Interviewer: The target is a dodecin domain-containing protein from Bacteria, shown here as what may be one domain of it: MPVERVTRVKGSSPISFQDALEEGLNRANKTLRGITQMDVLTQKARVQQGQIKEYVVEVDITFILEE
The starting binder is an antibody Fv, heavy chain HC and light chain LC, each numbered sequentially from its first residue: VH: QVQLQQPGAEVVKPGASVRLSCKASGYDFALVDMNWVKQRPGQGLEWIGNIYPKTGKTNHNEKFKSKATLTADTSSSTAYMQLSSLTSDDSAVYYCARSAVSSRLAVYWGQGTTLTVSS VL: DVQMTQSPASLSVSVGETVTITCRASENINKNLAWYQQKQGKSPQLLVYAASKLVAGVPSRFSGSGSGTQYSLKINSLQSEDFGSYYCQHTYKYPLTFGSGTKLEIK

This is the structural model for those sequences.
């Protein structure tokens, strides 16, 4: 059975929460291999002066470690 | 976060070639399309083409297919555009612009390189 | 190739006015239409995608609409920071062509 680990990342986007999730996965792919799952922990919109400035998702990413 | 860094200016002679650079950071450069856009002084935006850095696959506006060669170096996270046989019509600002991860939208833009072909 | 016909080429207007900019595509682009704002001396910035969805941080006085081949960008109650150039771009198929642009100038 391969060993799995979890790490927490945030993705952000000026477009949408869906794009923020995909940005987070893209960033994680730069440093991790074997990503199998993302658990969305939070979805937050940053607001300034009555306007949404950014969509942010916080996710736990599960990935495979094999020795 | 996502940043695209371009040199501010390049000056070259007519007939020469130039290679413009766009250094990316804050994301997995290999897995997202990079676009190039031309804007002559006082004129509109023209889409030149794009490249998917992992495979080197490109798409071009036919107008620029013989003028512009798009390449990418994934080890340095840098996209390049080589412009050949330069004329005064090539004097312009050239932007690199990264697409969204899952769409063709140009979301993140460099500050542009002003190319001057001889004065 | 999809051709984008943008109008008007320029507008001279006062703060507080409402403006409408239009783009026509040479074929159905199924709402794959973006709008960009470019202020003098700056890089373009994405304002609207999917014809009508506002990018975060874009004021609600901006709205996009349209379907098929006809699209528009409306700016209600124009503010001084809204002057600059506006471009549509389709994302339907390659090449991803821009409209010719609309320069919005203070009257």
């Amino acid at each position: 059975m391969p060993v799995e680990r979890v790490t927490r990342v945030k993705g952000s986007s000026p477009i949408s929460f869906q794009d923020a999730l995909e940005e987070g996965l893209n960033r994680a792919n730069k440093t991790l291999r074997g990503i199998t799952q993302m658990d969305v922990l939070t979805q937050k919109a940053r607001v300034q002066q009555g306007q949404i400035k950014e969509y942010v998702v916080e996710v736990d990413i599960t990935f495979i470690l094999e020795e | 976060q996502v940043q695209l860094q371009q040199p501010g200016a390049e000056v070259v002679k007519p007939g020469a070639s130039v290679r413009l650079s766009c250094k990316a950071s804050g994301y997995d450069f290999a897995l997202v399309d990079m676009n190039w856009v031309k804007q002559r002084p006082g004129q509109g935006l023209e889409w030149i083409g794009n490249i998917y850095p992992k495979t080197g696959k490109t798409n071009h506006n036919e107008k620029f297919k013989s003028k512009a060669t798009l390449t990418a170096d994934t080890s340095s996270s840098t996209a390049y555009m080589q412009l050949s046989s330069l004329t005064s019509d090539d004097s312009a600002v050239y932007y690199c612009a990264r697409s969204a991860v899952s769409s063709r939208l140009a979301v993140y833009w460099g500050q542009g390189t002003t190319l001057t072909v001889s004065s | 190739d999809v051709q984008m016909t943008q109008s008007p080429a320029s507008l001279s207007v006062s703060v507080g006015e409402t403006v409408t900019i239009t783009c026509r595509a040479s074929e159905n682009i199924n709402k794959n239409l973006a709008w960009y704002q470019q202020k003098q001396g700056k890089s373009p910035q994405l304002l609207v995608y999917a014809a009508s969805k506002l990018v975060a941080g874009v004021p609600s006085r901006f709205s996009g609409s349209g379907s098929g081949t006809q699209y528009s960008l409306k700016i209600n109650s124009l503010q001084s920071e809204d002057f600059g150039s506006y471009y549509c771009q389709h994302t339907y198929k390659y090449p991803l062509t821009f409209g010719s642009g609309t320069k919005l100038e203070i009257k």
Every structure and every binding effect discussed here is computed, not measured. Would ordering Y to F at position 27 of HC give me a better binder than I have now?

Designer: No, the prediction is an equivalent binder, so the current lead stays. Y27 sits in CDR-H1 and only grazes the target's N26, R27 and K30. F27 keeps those same light touches. The ring remains and only the hydroxyl goes, which probably matters little because that hydroxyl has no hydrogen bond to the target in the model.

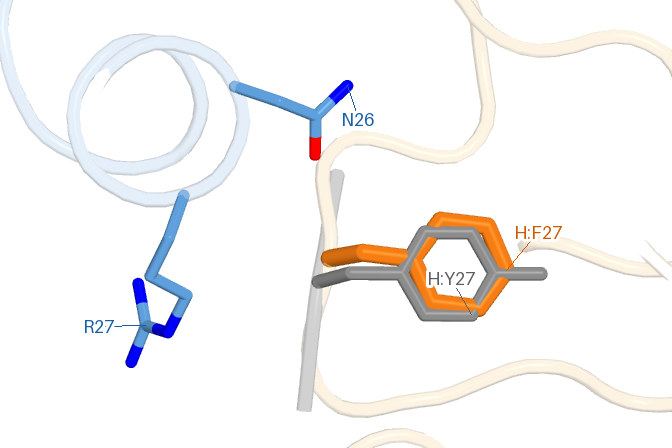
HC Y27F beside target residues N26 and R27, with the old side chain in gray, the new one in orange and the target in blue. In every panel, a dashed line is a polar contact in that particular model; a bond that most other predictions lack is treated as absent in the text.

Interviewer: Could I trouble you to assess whether R to L at position 98 of HC turns this binder into a better or a worse one?

Designer: A far worse one, by prediction, and the lead is unchanged. In the current lead, R98 in CDR-H3 forms a salt bridge with the target's E23. Leucine has no charge, so it cannot make that bridge, and the model gives no reliable placement for L98. Losing the charge pairing is the likely reason.

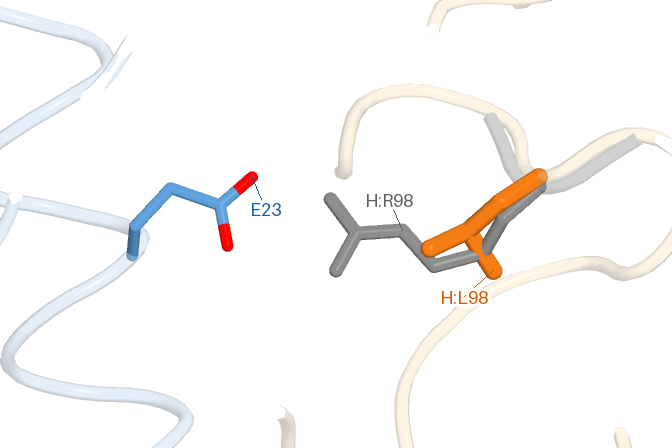
HC R98L near target residue E23, with the variant laid onto the earlier design's pose.

Interviewer: Give me a call on a double candidate, Y to V at position 27 of HC with A to Y at position 56 of LC: keep, cut, or indifferent?

Designer: Cut; binding is predicted to worsen greatly, and the lead holds. HC Y27 makes only light contact with the target's helix. LC A56, in CDR-L2, does much more: its backbone pairs with the backbone of P14, and it packs against P14, I52, K53 and Y55. Neither new residue is placed with confidence. Tyrosine may simply be too bulky for the spot alanine fills, but with two substitutions made together, the blame can't be assigned.

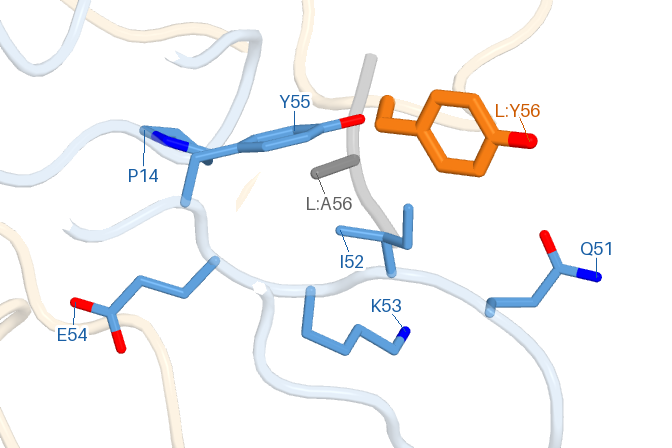
LC A56Y, from the candidate that also carries HC Y27V, near target residues P14, Q51, I52, K53, E54 and Y55.

Interviewer: Would Y to F at position 27 of HC, now joined by V to L at position 101 of HC, be a step backward?

Designer: More like standing still, according to the prediction, so the lead remains. V101 in CDR-H3 packs on the target's E22, E23 and N26. L101 keeps all three contacts and adds a backbone hydrogen bond to D19, while neighboring HC S102 also gains contacts with D19. F27 still brushes N26 and K30. The contacts don't explain why those apparent gains bring no predicted improvement.

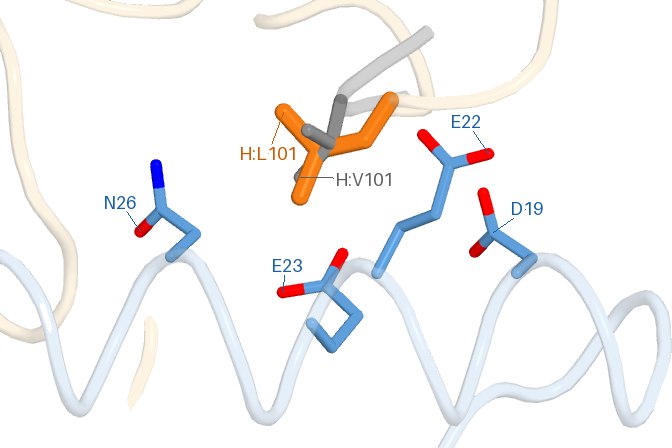
HC V101L, from the candidate that also carries HC Y27F, near target residues D19, E22, E23 and N26.

Interviewer: Would ordering L to S at position 31 of HC plus V to Y at position 101 of HC give me a better binder?

Designer: No, a worse binder is expected, and the lead stays put. L31, in CDR-H1, touches the target's N26 and N29 only lightly, whereas V101 packs on E22, E23 and N26. Neither S31 nor Y101 has a trustworthy position in the model. Serine gives up greasy surface and tyrosine adds bulk, and either could hurt; this pair doesn't separate them.

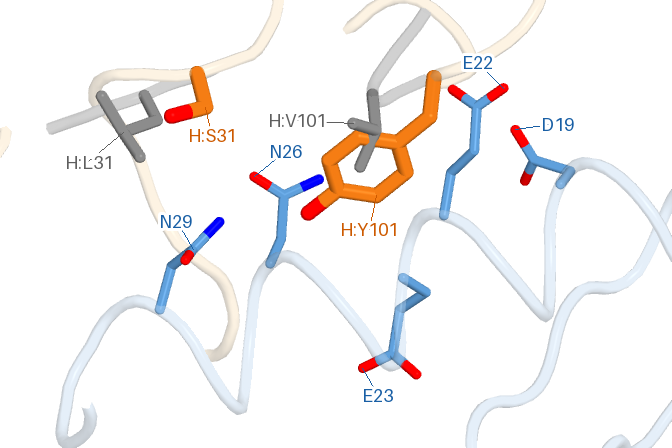
HC V101Y and HC L31S near target residues D19, E22, E23, N26 and N29.

Interviewer: Could you assess V to T at position 101 of HC by itself: does it make the binder better or worse?

Designer: Worse, on the prediction, so the lead carries on. Threonine is close to valine in size but swaps a methyl for a hydroxyl. The packing on the target's E22, E23 and N26 is no longer modelled with confidence. Since the size hardly changes, the added polarity is the likelier problem.

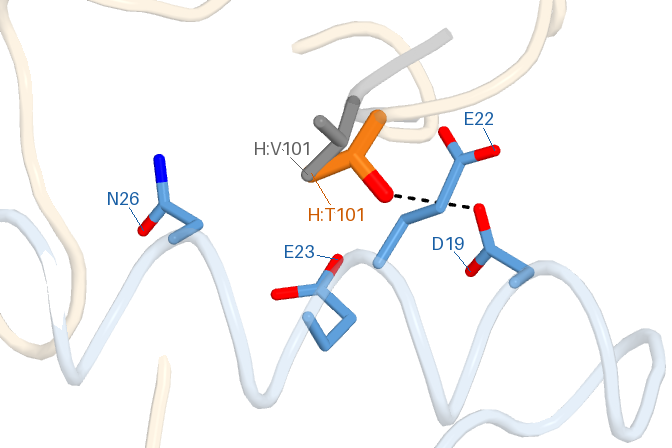
HC V101T near target residues D19, E22, E23 and N26.

Interviewer: What's your call on Y to L at position 108 of HC: keep, cut, or indifferent?

Designer: Cut; the predicted loss of binding is large, and the lead is untouched. Y108 lies late in CDR-H3 and makes only slight contact with the target's S12, P14 and E23. L108 has no dependable pose. Such thin contacts don't account for so large a drop. Perhaps the aromatic ring helps hold the loop in shape, but the model doesn't show that directly.

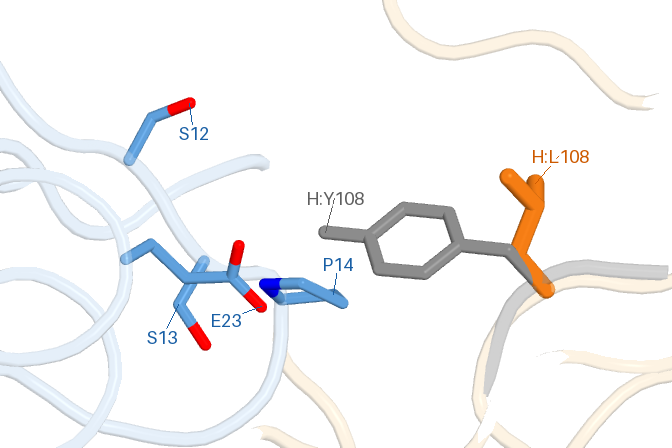
HC Y108L near target residues S12, S13, P14 and E23, with the variant laid onto the earlier design's pose.

Interviewer: Would D to P at position 28 of HC, together with L to Y at position 31 of HC, be a step backward?

Designer: Yes, binding is predicted to worsen, and the lead is kept. D28, in CDR-H1, makes a backbone hydrogen bond to the target's N26 and packs on N26 and K30. L31 next to it contributes little. Neither replacement is confidently placed. Proline has no backbone N–H and is rigid, which may disturb this stretch, though Y31 could share the fault.

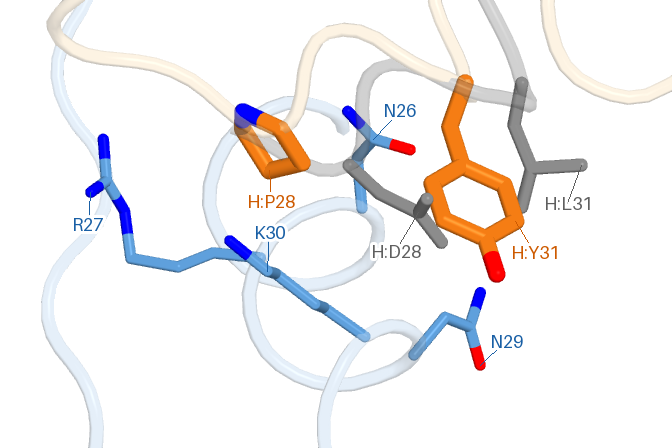
HC D28P and HC L31Y near target residues N26, R27, N29 and K30.

Interviewer: Would ordering Y to L at position 27 of HC give me a better binder than the current lead?

Designer: No, a worse one is predicted, and the lead stands. The tyrosine's faint contacts with the target's N26, R27 and K30 give way to a leucine the model can't place reliably. Phenylalanine at this position came out level, so what seems to count is the aromatic ring, not greasiness alone.

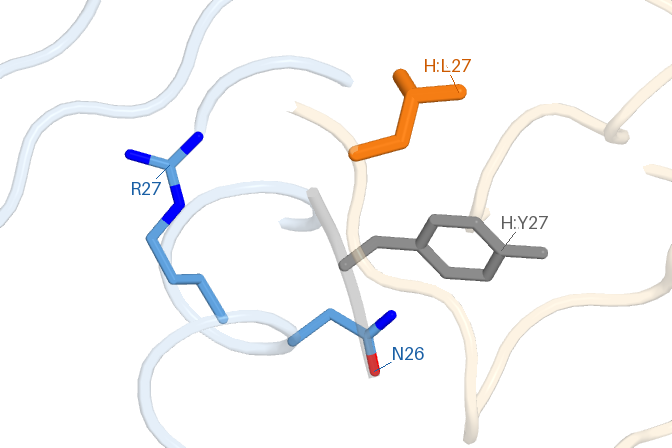
HC Y27L near target residues N26 and R27.

Interviewer: Does V to A at position 107 of HC turn this into a better or a worse binder?

Designer: A worse binder, by prediction; the lead is retained. V107 in CDR-H3 packs on the target's P14 and I15, a small greasy patch. Alanine is hydrophobic too, but smaller, and its contacts there are not confidently modelled. Lost hydrophobic surface is the probable cause.

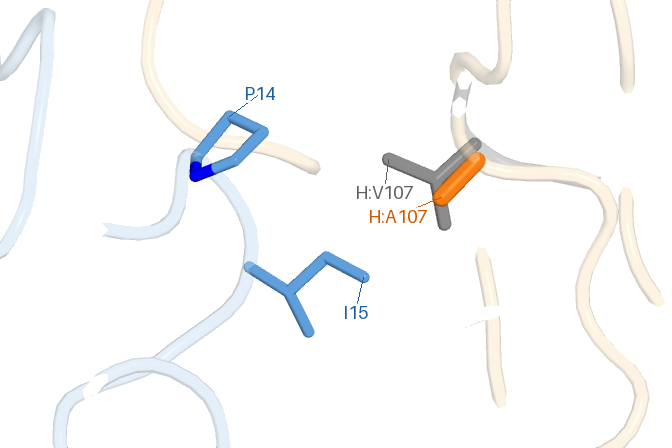
HC V107A near target residues P14 and I15.

Interviewer: Give me a call on D to Q at position 28 of HC: keep, cut, or indifferent?

Designer: Keep; binding is predicted to improve, and this candidate becomes the current lead. Q28 holds on to the backbone hydrogen bond to the target's N26 and the packing on N26 and K30, and it adds packing on N29. HC L31 now packs on N29 as well. Glutamine is longer than aspartate and still polar, which probably lets it cover more of this polar helix face.

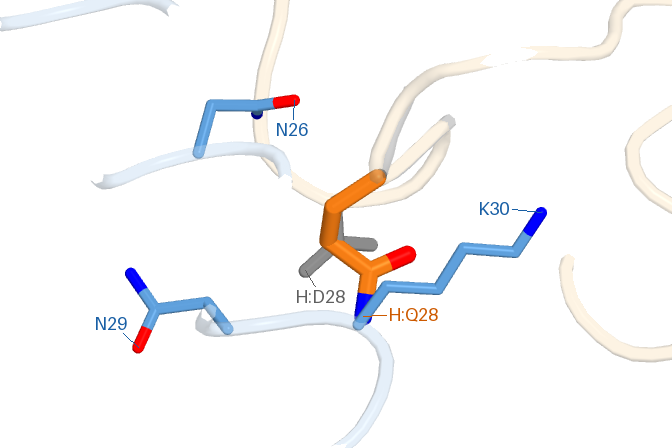
HC D28Q near target residues N26, N29 and K30.

Interviewer: With Q28 in place, would V to Y at position 32 of HC be a step backward?

Designer: Yes, a long one in the prediction, so the Q28 design remains the lead. V32 sits in CDR-H1 and merely skims the target's N26. Y32 has no credible pose. Tyrosine is much larger, so crowding is a reasonable guess, but the contacts alone don't settle it.

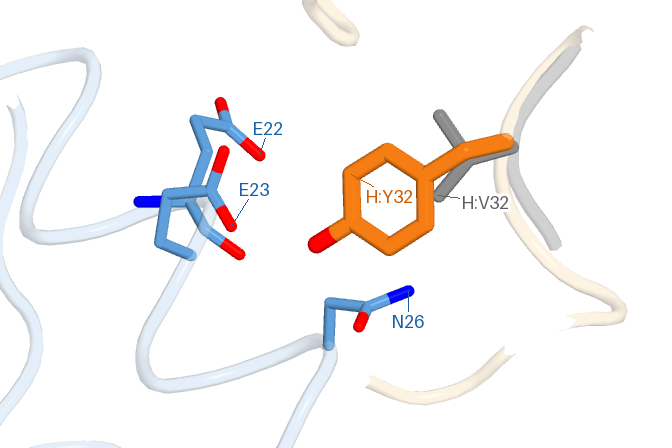
HC V32Y near target residues E22, E23 and N26, with the variant laid onto the earlier design's pose.

Interviewer: Would ordering A to G at position 100 of HC with A to S at position 56 of LC give me a better binder?

Designer: No, a far worse binder is predicted, and the lead doesn't move. HC A100, in CDR-H3, only just meets the target's D19. LC A56 carries the backbone pairing with P14 and the packing on P14, I52, K53 and Y55. Neither G100 nor S56 is placed with confidence. Glycine could loosen the loop and serine adds polarity, but the two can't be told apart here.

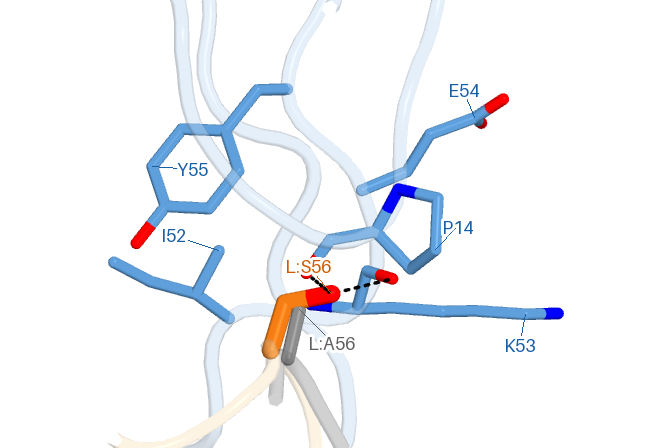
LC A56S, from the candidate that also carries HC A100G, near target residues P14, I52, K53, E54 and Y55.

Interviewer: Could you judge whether S to K at position 102 of HC makes the binder better or worse?

Designer: Better, the prediction says, and it becomes the current lead, now carrying Q28 and K102. S102 in CDR-H3 packs on the target's E22, and K102 packs on the same residue. No new salt bridge is modelled, but a positive charge beside an acidic residue is a plausible source of the gain.

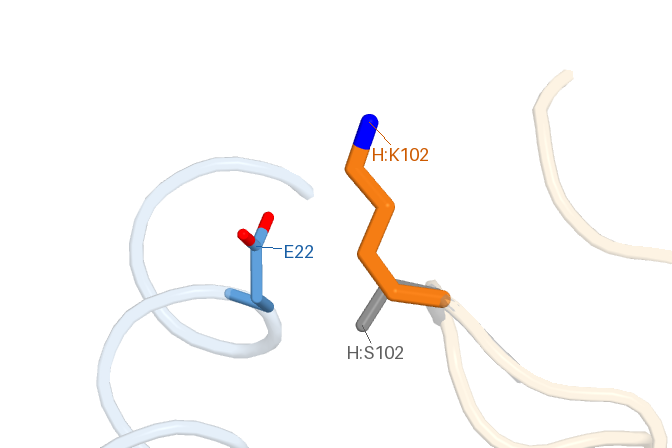
HC S102K near target residue E22.

Interviewer: What's the call on G to P at position 26 of HC combined with Y to W at position 49 of LC: keep, cut, or indifferent?

Designer: Keep; binding is again predicted to improve, and both substitutions enter the current lead. HC G26, in CDR-H1, hardly meets the target's R27, while P26 makes backbone hydrogen bonds to R27 and K30. LC Y49, a framework residue, loses its side-chain hydrogen bond to the backbone of I15, but W49 packs on both I15 and S16. HC V107 gives up its packing on I15. Tryptophan's larger aromatic surface may help, yet the gain belongs to the pair.

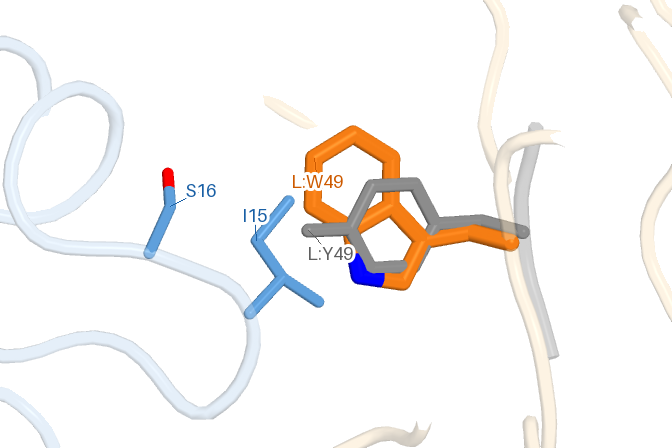
LC Y49W, from the candidate that also carries HC G26P, near target residues I15 and S16.

Interviewer: Would R to L at position 98 of HC, retried in this new lead, be a step backward?

Designer: Yes, with binding again predicted to be far worse, so the lead stays. R98 still bridges to the target's E23, and L98 still finds no reliable pose. The improvements elsewhere don't make up for the missing charge.

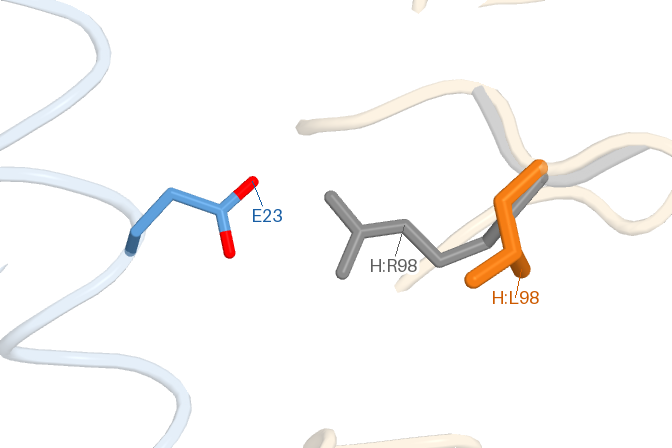
HC R98L in the later design, near target residue E23, with the variant laid onto the earlier design's pose.

Interviewer: Would ordering L to T at position 31 of HC give me a better binder than the current lead?

Designer: No, an equivalent one is predicted, and the lead is unchanged. L31 lightly touches the target's N26 and N29. T31 makes a hydrogen bond to N26, and HC V101 packs on N26 too. The new polar contact may only offset the greasy surface given up.

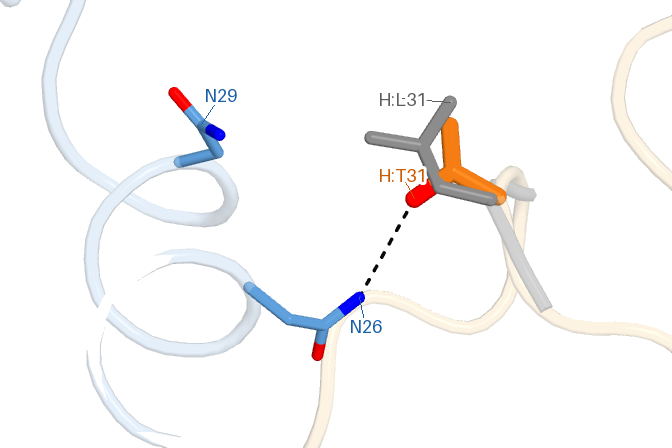
HC L31T near target residues N26 and N29.

Interviewer: So which design finishes on top?

Designer: The one with P26, Q28 and K102 in HC and W49 in LC, predicted to bind far better than the start: VH: QVQLQQPGAEVVKPGASVRLSCKASPYQFALVDMNWVKQRPGQGLEWIGNIYPKTGKTNHNEKFKSKATLTADTSSSTAYMQLSSLTSDDSAVYYCARSAVKSRLAVYWGQGTTLTVSS VL: DVQMTQSPASLSVSVGETVTITCRASENINKNLAWYQQKQGKSPQLLVWAASKLVAGVPSRFSGSGSGTQYSLKINSLQSEDFGSYYCQHTYKYPLTFGSGTKLEIK

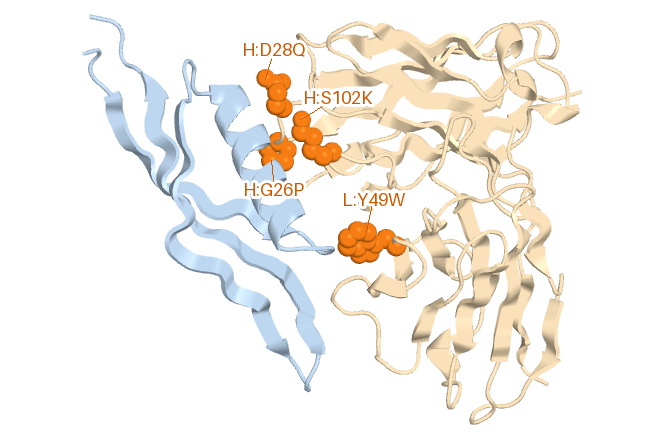
The whole final complex, with the target in pale blue, the binder in pale orange and the side chains that differ from the start as orange spheres.

Interviewer: What does this target want from a binder, then?

Designer: The predictions favor matching three surfaces. The first is the acidic stretch of helix around E22 and E23. It calls for positive charge: R98 of HC should stay, since leucine fails there twice, and lysine suits position 102. Between them, position 101 favors a greasy side chain. Threonine is predicted to hurt, while leucine, tried only alongside F27, is neutral.

The second is the polar end of that helix, N26 to K30. Glutamine is favored at HC 28, and an aromatic at 27, where F matches Y but L does not. Position 31 tolerates threonine. Avoid tyrosine at 32.

The third is the P14 and I15 loop with the neighboring strand at I52, K53 and Y55. Keep valine at HC 107 rather than trimming it to alanine, and keep Y108, though its role is unclear. Leave LC A56 small and nonpolar; both changes there coincided with large predicted losses, but never alone. W49 of LC and P26 of HC look favorable as a pair, with their separate shares unknown.